The target was bacterial 3-hydroxyacyl-[acyl-carrier-protein] dehydratase FabZ: MANSLNSIEICEIMDLLPHRYPFLLVDRVTDYEVEKSISAYKNITINEPCFTGHFPGQPIFPGVLILEALAQAAGVLGFKSMGASDKLYLFAGVDKARFKRPVVPGDRLQLDVEIIKERRGIWKFSGIASVDGDEVCVAEFMCAMRDM

The starting antibody Fv, with heavy chain (HC) and light chain (LC) each numbered sequentially: VH: QVQLVESGGGVVRPGRSLRLSCAASGFTFSDYHMNWVRQAPGKGLEWVAYINKESNNKYYRDSVKGRFTISRDDSKNTLYLQMNSLRTEDTAVYYCARETPVPINPTRGTQVMGVWGLGTTVTVSS VL: DIVMTQSPLSLSVTPGEPASISCRSSQSLQSPLGPLRLDWYLQKPGHSPQLLIYLASKRFSGVPDRFSGSGSGTEYTLKISRVEAEDVGVYYCMQNLRNVKTFGQGTKLEIK

Backbone model:
Amino acid sequence: MANSLNSIEICEIMDLLPHRYPFLLVDRVTDYEVEKSISAYKNITINEPCFTGHFPGQPIFPGVLILEALAQAAGVLGFKSMGASDKLYLFAGVDKARFKRPVVPGDRLQLDVEIIKERRGIWKFSGIASVDGDEVCVAEFMCAMRDM
Amino acid sequence: QVQLVESGGGVVRPGRSLRLSCAASGFTFSDYHMNWVRQAPGKGLEWVAYINKESNNKYYRDSVKGRFTISRDDSKNTLYLQMNSLRTEDTAVYYCARETPVPINPTRGTQVMGVWGLGTTVTVSS
Amino acid sequence: DIVMTQSPLSLSVTPGEPASISCRSSQSLQSPLGPLRLDWYLQKPGHSPQLLIYLASKRFSGVPDRFSGSGSGTEYTLKISRVEAEDVGVYYCMQNLRNVKTFGQGTKLEIK
């Protein structure tokens, strides 16, 4: 039975995250489990504004934007796990990031994130970004939720 | 010492209510997610309900949804299970269980039911 | 809900001999980042349950190394390399992939 998935479409993602074009980097959540994990994706297209500079004549999605996409997916999971609030979601640290191959226009960037722990408003996550089943980025990262 | 002690069990008729309590000691109760698990006489373990440490996420097995309510009072270090509209099939020993962080690897962890209470017996009979 | 099916439901073992208990799930227990969300519990006669194995293969604190777990996808196994008298009881697998947790039916281990 395929209907057990907890999917989230773009309009609800925009209600959960404050990010907008060109810095909203999650197109759809395909499944999540509160307090555990989230699976989401971003379609990487030739229309990404970063490709005008990264790199002229050779579009490669920046590794730092892969990390940001993972953090935005983590943010959705964090808000779903804490409930609604008027908080900003800020990076607090990145550990053990590795970029394993380039991401280019035409790729579907799969984003998988798991909560490692939470203490006093600091959330630690583990994340893997993939294209066609191959890992392109792995990282551990911390995010803080702060009052606006 | 880390300890969970259930109370509030008893013998009741179908359709009645009971409230179970689980008194926690030896740890900071408000830091931990909690579960109820039951075991009918001569039968296996059956998960009943979960509440997170923030009390904003609660989950129930389908057979108790709408009848049972899990709650907690962190100022009293106590977990509760309100059981309404009791049925004979709810007859069981009820355990509370604390989730315990354990490692996946040196830097990542997960949650398991690592601390269990002694159980309290609920008998629903006409 | 994910259905957990154990086999055998009962097992008699000569002391010092190995034992093996199987658990099958109705769907994969692999979480998105890879970990297998399958835990094993032992309930000794007259006692509360105790955790033995988490994430399919990791021993919980204080569990002897004669207990081991393995598996993938929908198929999992708990092995005891040399059964001792204190290992008597009922063994349960449990999935922790979804927030609605489910146990197998249990496997009773007895000494011959």

All structures and effects on binding described here were computed, not measured in a laboratory.

## HC N56M

The first mutant put methionine in place of HC N56, a CDR-H2 residue hydrogen-bonded to the backbone of target M82. Grafting it onto the starting design greatly loosened the predicted grip. The complex could not be placed reliably, but methionine lacks the amide that probably secured this loop.

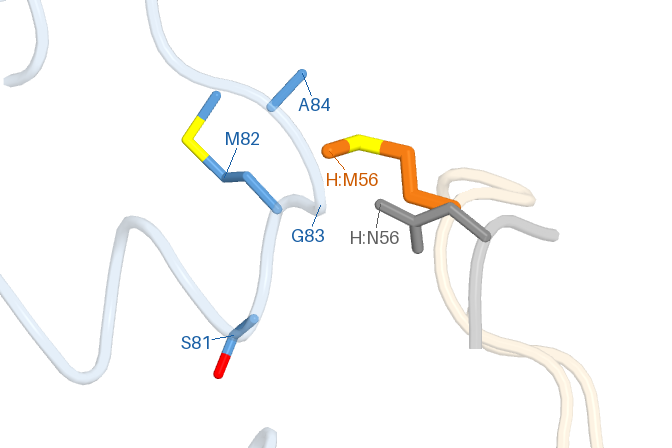
HC N56M near target S81, M82 and G83, with the old side chain in gray, the new one in orange and target residues in blue. Each close-up shows one of several predicted models, with close polar atoms joined by dashes; some don't hold up in repeat predictions, and the text doesn't count them.

## LC L33R

LC L33 in CDR-L1, which lay against target D112, E114, S126 and I128, became arginine. This form was predicted to perform far worse than the incumbent, still the starting design. Its contacts were unresolved; a long, charged side chain may have fitted poorly where leucine had rested on the strands, despite the nearby acids.

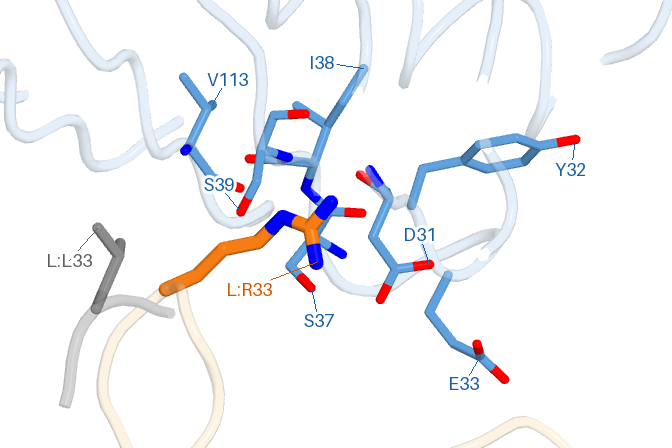
LC L33R laid onto the earlier design's pose, with target D31, E33, S37 and V113.

## LC N99I

Isoleucine replaced LC N99 in CDR-L3, which leaned on target E33 and hydrogen-bonded to it and to the V34 backbone. Carrying this change, the binder was impaired in predicted binding. No dependable arrangement emerged, though losing the side chain's hydrogen bonds was a likely cause.

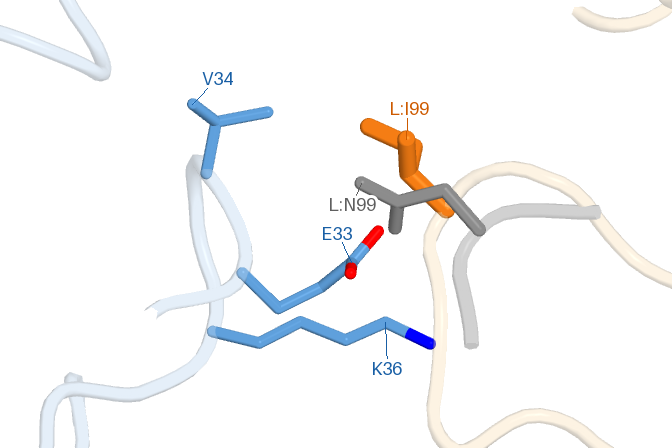
LC N99I beside target E33, V34 and K36.

## LC P32M

LC P32, resting on target S37 and D112, was changed to methionine. Once this was done, the binder was expected to grip far more loosely than the incumbent. Its position on the target was uncertain. Proline's compact, rigid ring may have held CDR-L1 in a shape that flexible methionine could not maintain.

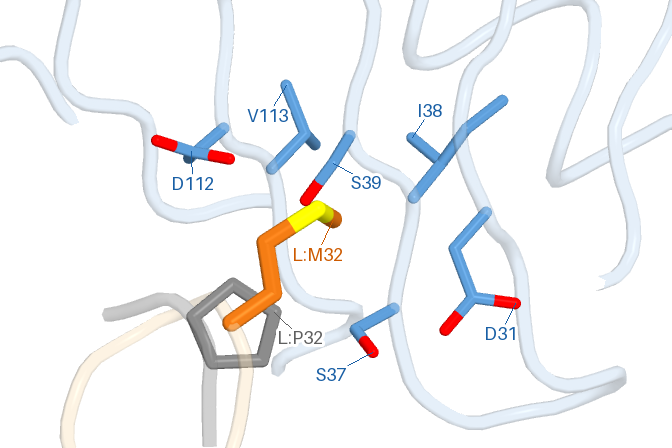
LC P32M superimposed on the earlier design's pose, near target S37, S39 and D112.

## LC L33N

This mutant swapped LC L33, the leucine against target D112, E114, S126 and I128, for asparagine. It was predicted to bind far less avidly than the incumbent and gave no trustworthy contacts. Asparagine is close to leucine in size, which suggested that the site needed nonpolar character.

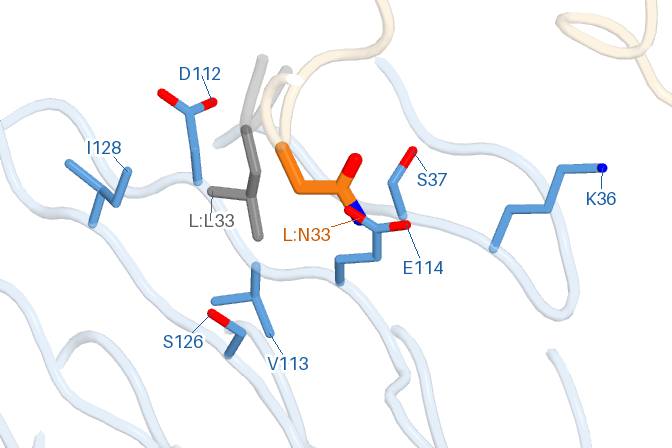
LC L33N laid onto the earlier design's pose, with target D112, E114, S126 and I128.

## HC Y50S

Serine replaced HC Y50, a CDR-H2 residue hydrogen-bonded to target E35. The change badly hurt predicted binding. The new geometry was unclear, but serine's hydroxyl probably could not reach as far, and removing the ring may have left a gap.

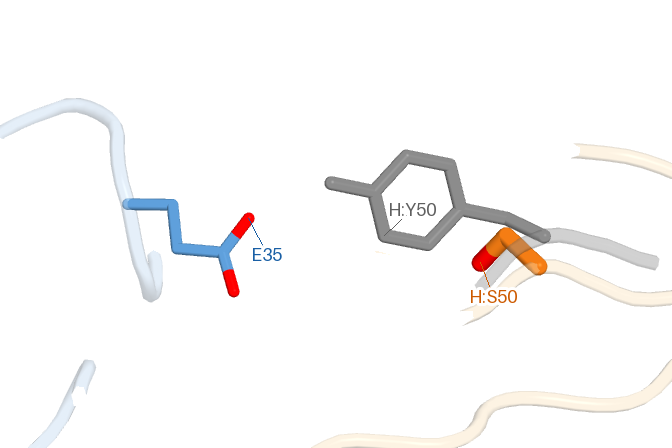
HC Y50S and target E35.

## HC T107W

HC T107 in CDR-H3, which hydrogen-bonded to target E140, became tryptophan. Grafting this onto the incumbent loosened its modelled grip sharply. Without a reliable complex, one plausible reading was that the large indole did not fit where a small polar group had sat.

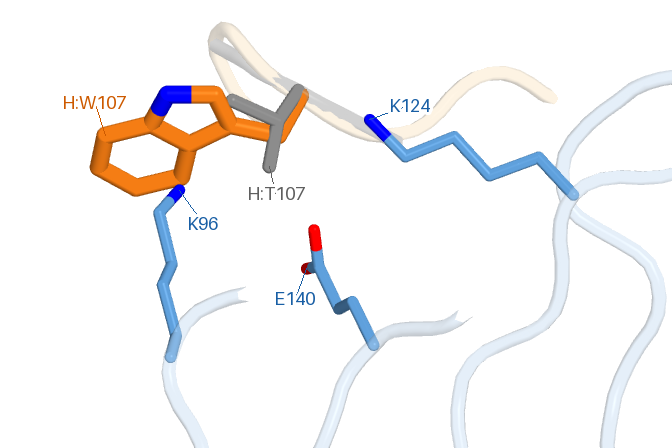
HC T107W among target K96, K124 and E140.

## LC R37Y

Tyrosine took the place of LC R37, the CDR-L1 arginine salt-bridged to target E114. Against the target, this form was computed to perform worse than the incumbent. Its placement remained doubtful, and the loss probably reflected the missing charge pair.

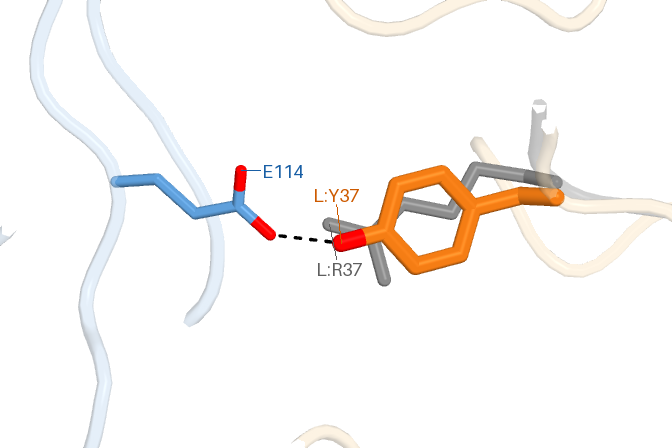
LC R37Y and target E114.

## HC H33K

HC H33 in CDR-H1, which only grazed target E35, was changed to lysine. With it, the binder was greatly improved in predicted binding, and this mutant became the incumbent. HC K33 formed salt bridges with target E35 and E118, so its reach and positive charge apparently suited this acidic patch. An unfavorable approach between HC E54 and target E35 also disappeared, as did the hydrogen bond from HC T107 to target E140.

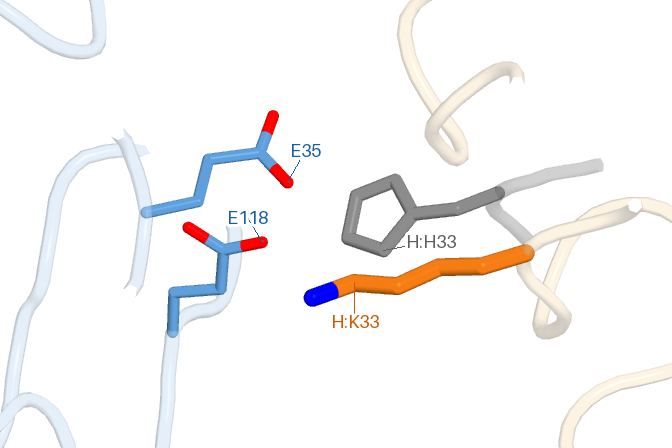
HC H33K with target E35 and E118.

## HC G109W

On the new incumbent, tryptophan replaced HC G109, a CDR-H3 residue in faint contact with target I116. The binder was then expected to grip about as tightly as before, and the change was not kept. Tryptophan also merely brushed target I116, so its bulk seemed to add little useful contact.

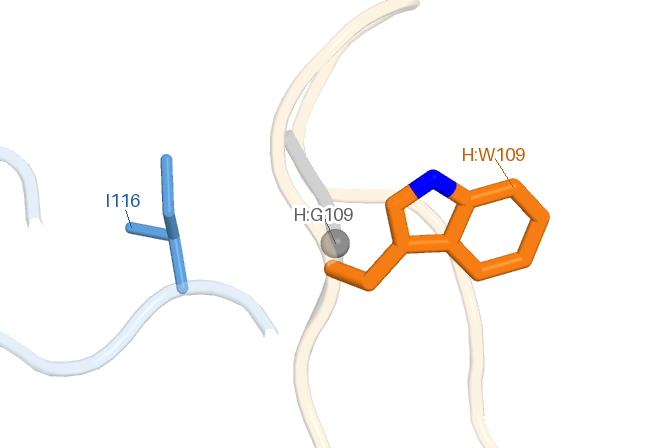
HC G109W near target I116.

## LC L97N

LC L97 in CDR-L3, which hardly reached target E33 and K36, became asparagine. The mutant was predicted to bind much less avidly than the incumbent and could not be positioned with confidence. The sparse original contacts did not explain the loss; leucine may have supported the loop's shape.

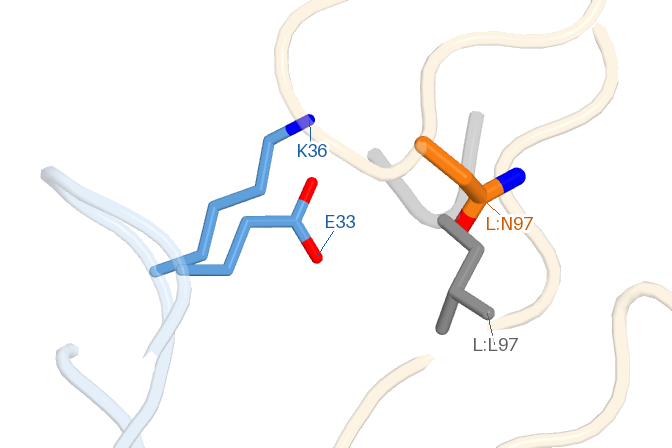
LC L97N beside target E33 and K36.

## LC L33Y

Tyrosine replaced LC L33, which in this incumbent sat against target D112, E114, S126 and I128 and hydrogen-bonded through its backbone to E114. The change hurt predicted binding severely. No firm contacts could be assigned, but the larger, hydroxyl-tipped ring probably fitted this surface less well than leucine.

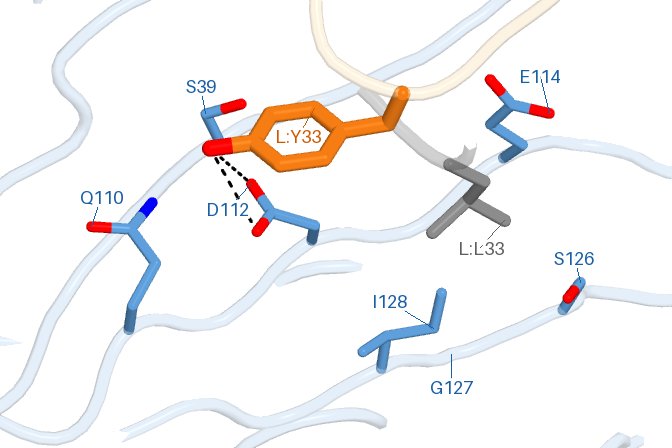
LC L33Y with target D112, E114, S126 and I128.

## LC S31R

LC S31 in CDR-L1, hydrogen-bonded to target E114 in the incumbent, became arginine. Adding this change loosened the predicted grip. The arginine formed a salt bridge with target D31 instead, and contacts shifted elsewhere: LC L33 met target V113, and LC R37 and N99 engaged target K36. Meanwhile, HC K33 lost its bridge to target E118, HC N57 its close fit against target E35, and LC P32 its contact with target S37. The gains apparently did not repay these losses.

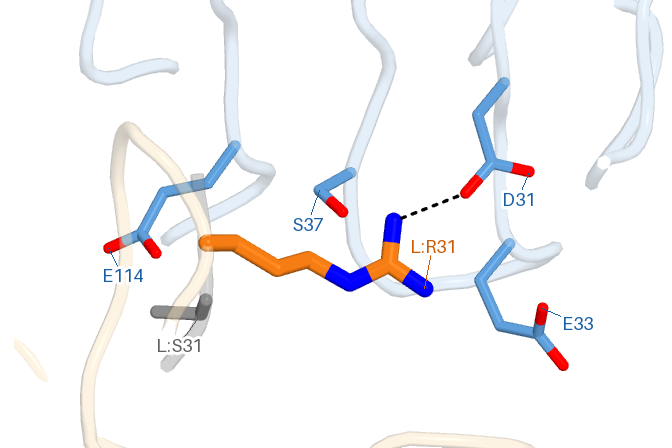
LC S31R among target D31, E33, S37 and E114.

## HC G109E

HC G109, still only skimming target I116, was changed to glutamate. This form was predicted to perform better than the incumbent and replaced it. HC E109 made a backbone-to-backbone hydrogen bond with target I116, lay against K117 and formed a salt bridge with R119. The bond from HC T107 to target E140 also returned. Since tryptophan had made no clear difference here, charge matching probably mattered more than size.

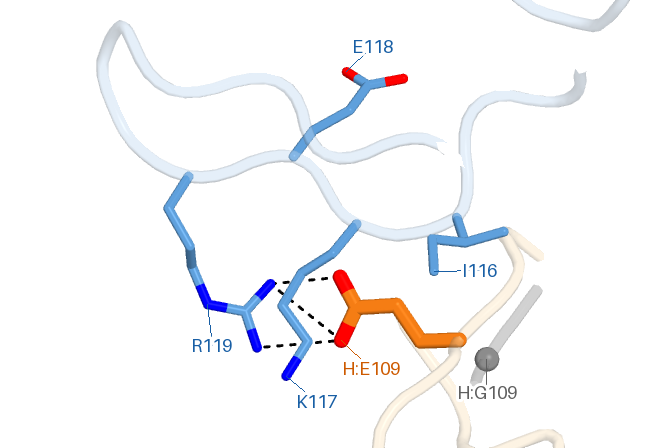
HC G109E alongside target I116, K117, E118 and R119.

## HC R108W

With HC H33K and G109E in place, tryptophan replaced HC R108, a CDR-H3 residue resting on target I116. Carrying it, the binder was improved in predicted binding, and the change was kept. HC W108 covered both target E114 and I116, and LC P32 gained contact with target E114. The broad, flat indole probably matched this strand surface better than flexible arginine.

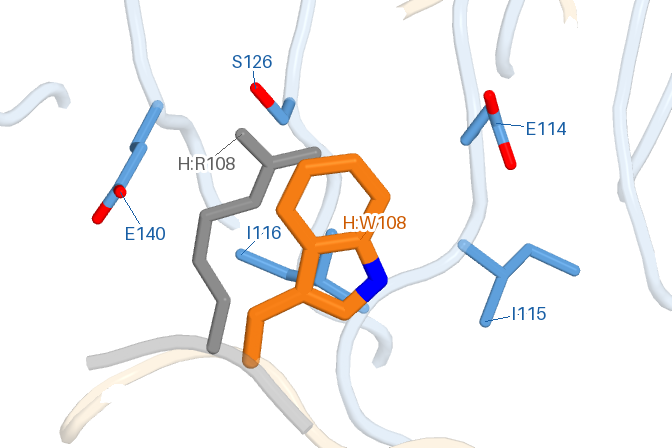
HC R108W with target E114, I116, S126 and E140.

## The resulting design

The best design combined HC H33K, R108W and G109E with an unchanged LC. Its interface was modelled with confidence, and it was predicted to bind far better than the start.

Its sequence: VH: QVQLVESGGGVVRPGRSLRLSCAASGFTFSDYKMNWVRQAPGKGLEWVAYINKESNNKYYRDSVKGRFTISRDDSKNTLYLQMNSLRTEDTAVYYCARETPVPINPTWETQVMGVWGLGTTVTVSS VL: DIVMTQSPLSLSVTPGEPASISCRSSQSLQSPLGPLRLDWYLQKPGHSPQLLIYLASKRFSGVPDRFSGSGSGTEYTLKISRVEAEDVGVYYCMQNLRNVKTFGQGTKLEIK

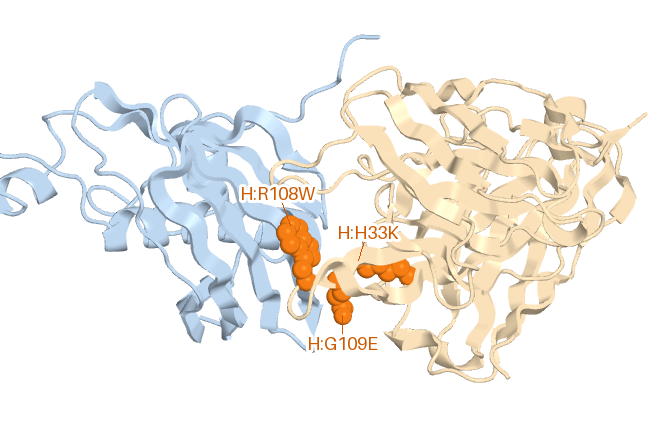
The whole final complex, with the target in pale blue, the binder in pale orange and the side chains that differ from the start as orange spheres.

## What the predictions favored

Around target E35, the predictions favored positive charge and hydrogen-bond donors: lysine at HC 33, supported by HC Y50, N52 and N57. The lysine's salt bridge to target E35 persisted in the final design, whereas the one to E118 did not. Nearby, HC N56 and N57 supplied amides to the target backbone at M82 and S81.

Along target E114 to R119, they favored a broad aromatic at HC 108 and an acid at HC 109 facing target R119, with a small polar residue at HC 107 near target E140. CDR-L1 did best with serine at LC 31 and arginine at LC 37 engaging target E114, proline at LC 32, and leucine at LC 33 against the strands. In CDR-L3, LC R98 paired with target D31 and E33, while LC N96 and N99 hydrogen-bonded to target K36 and E33, respectively.

The predictions disfavored removing polar side chains that already reached a partner, putting charged, polar or aromatic residues at LC 33, and adding bulk at HC 107 or LC 31 and 32. Lightly contacting positions offered gains when a new charge met its opposite, as at HC 33 and 109, but LC L97 showed that sparse contact did not make a residue safe to change.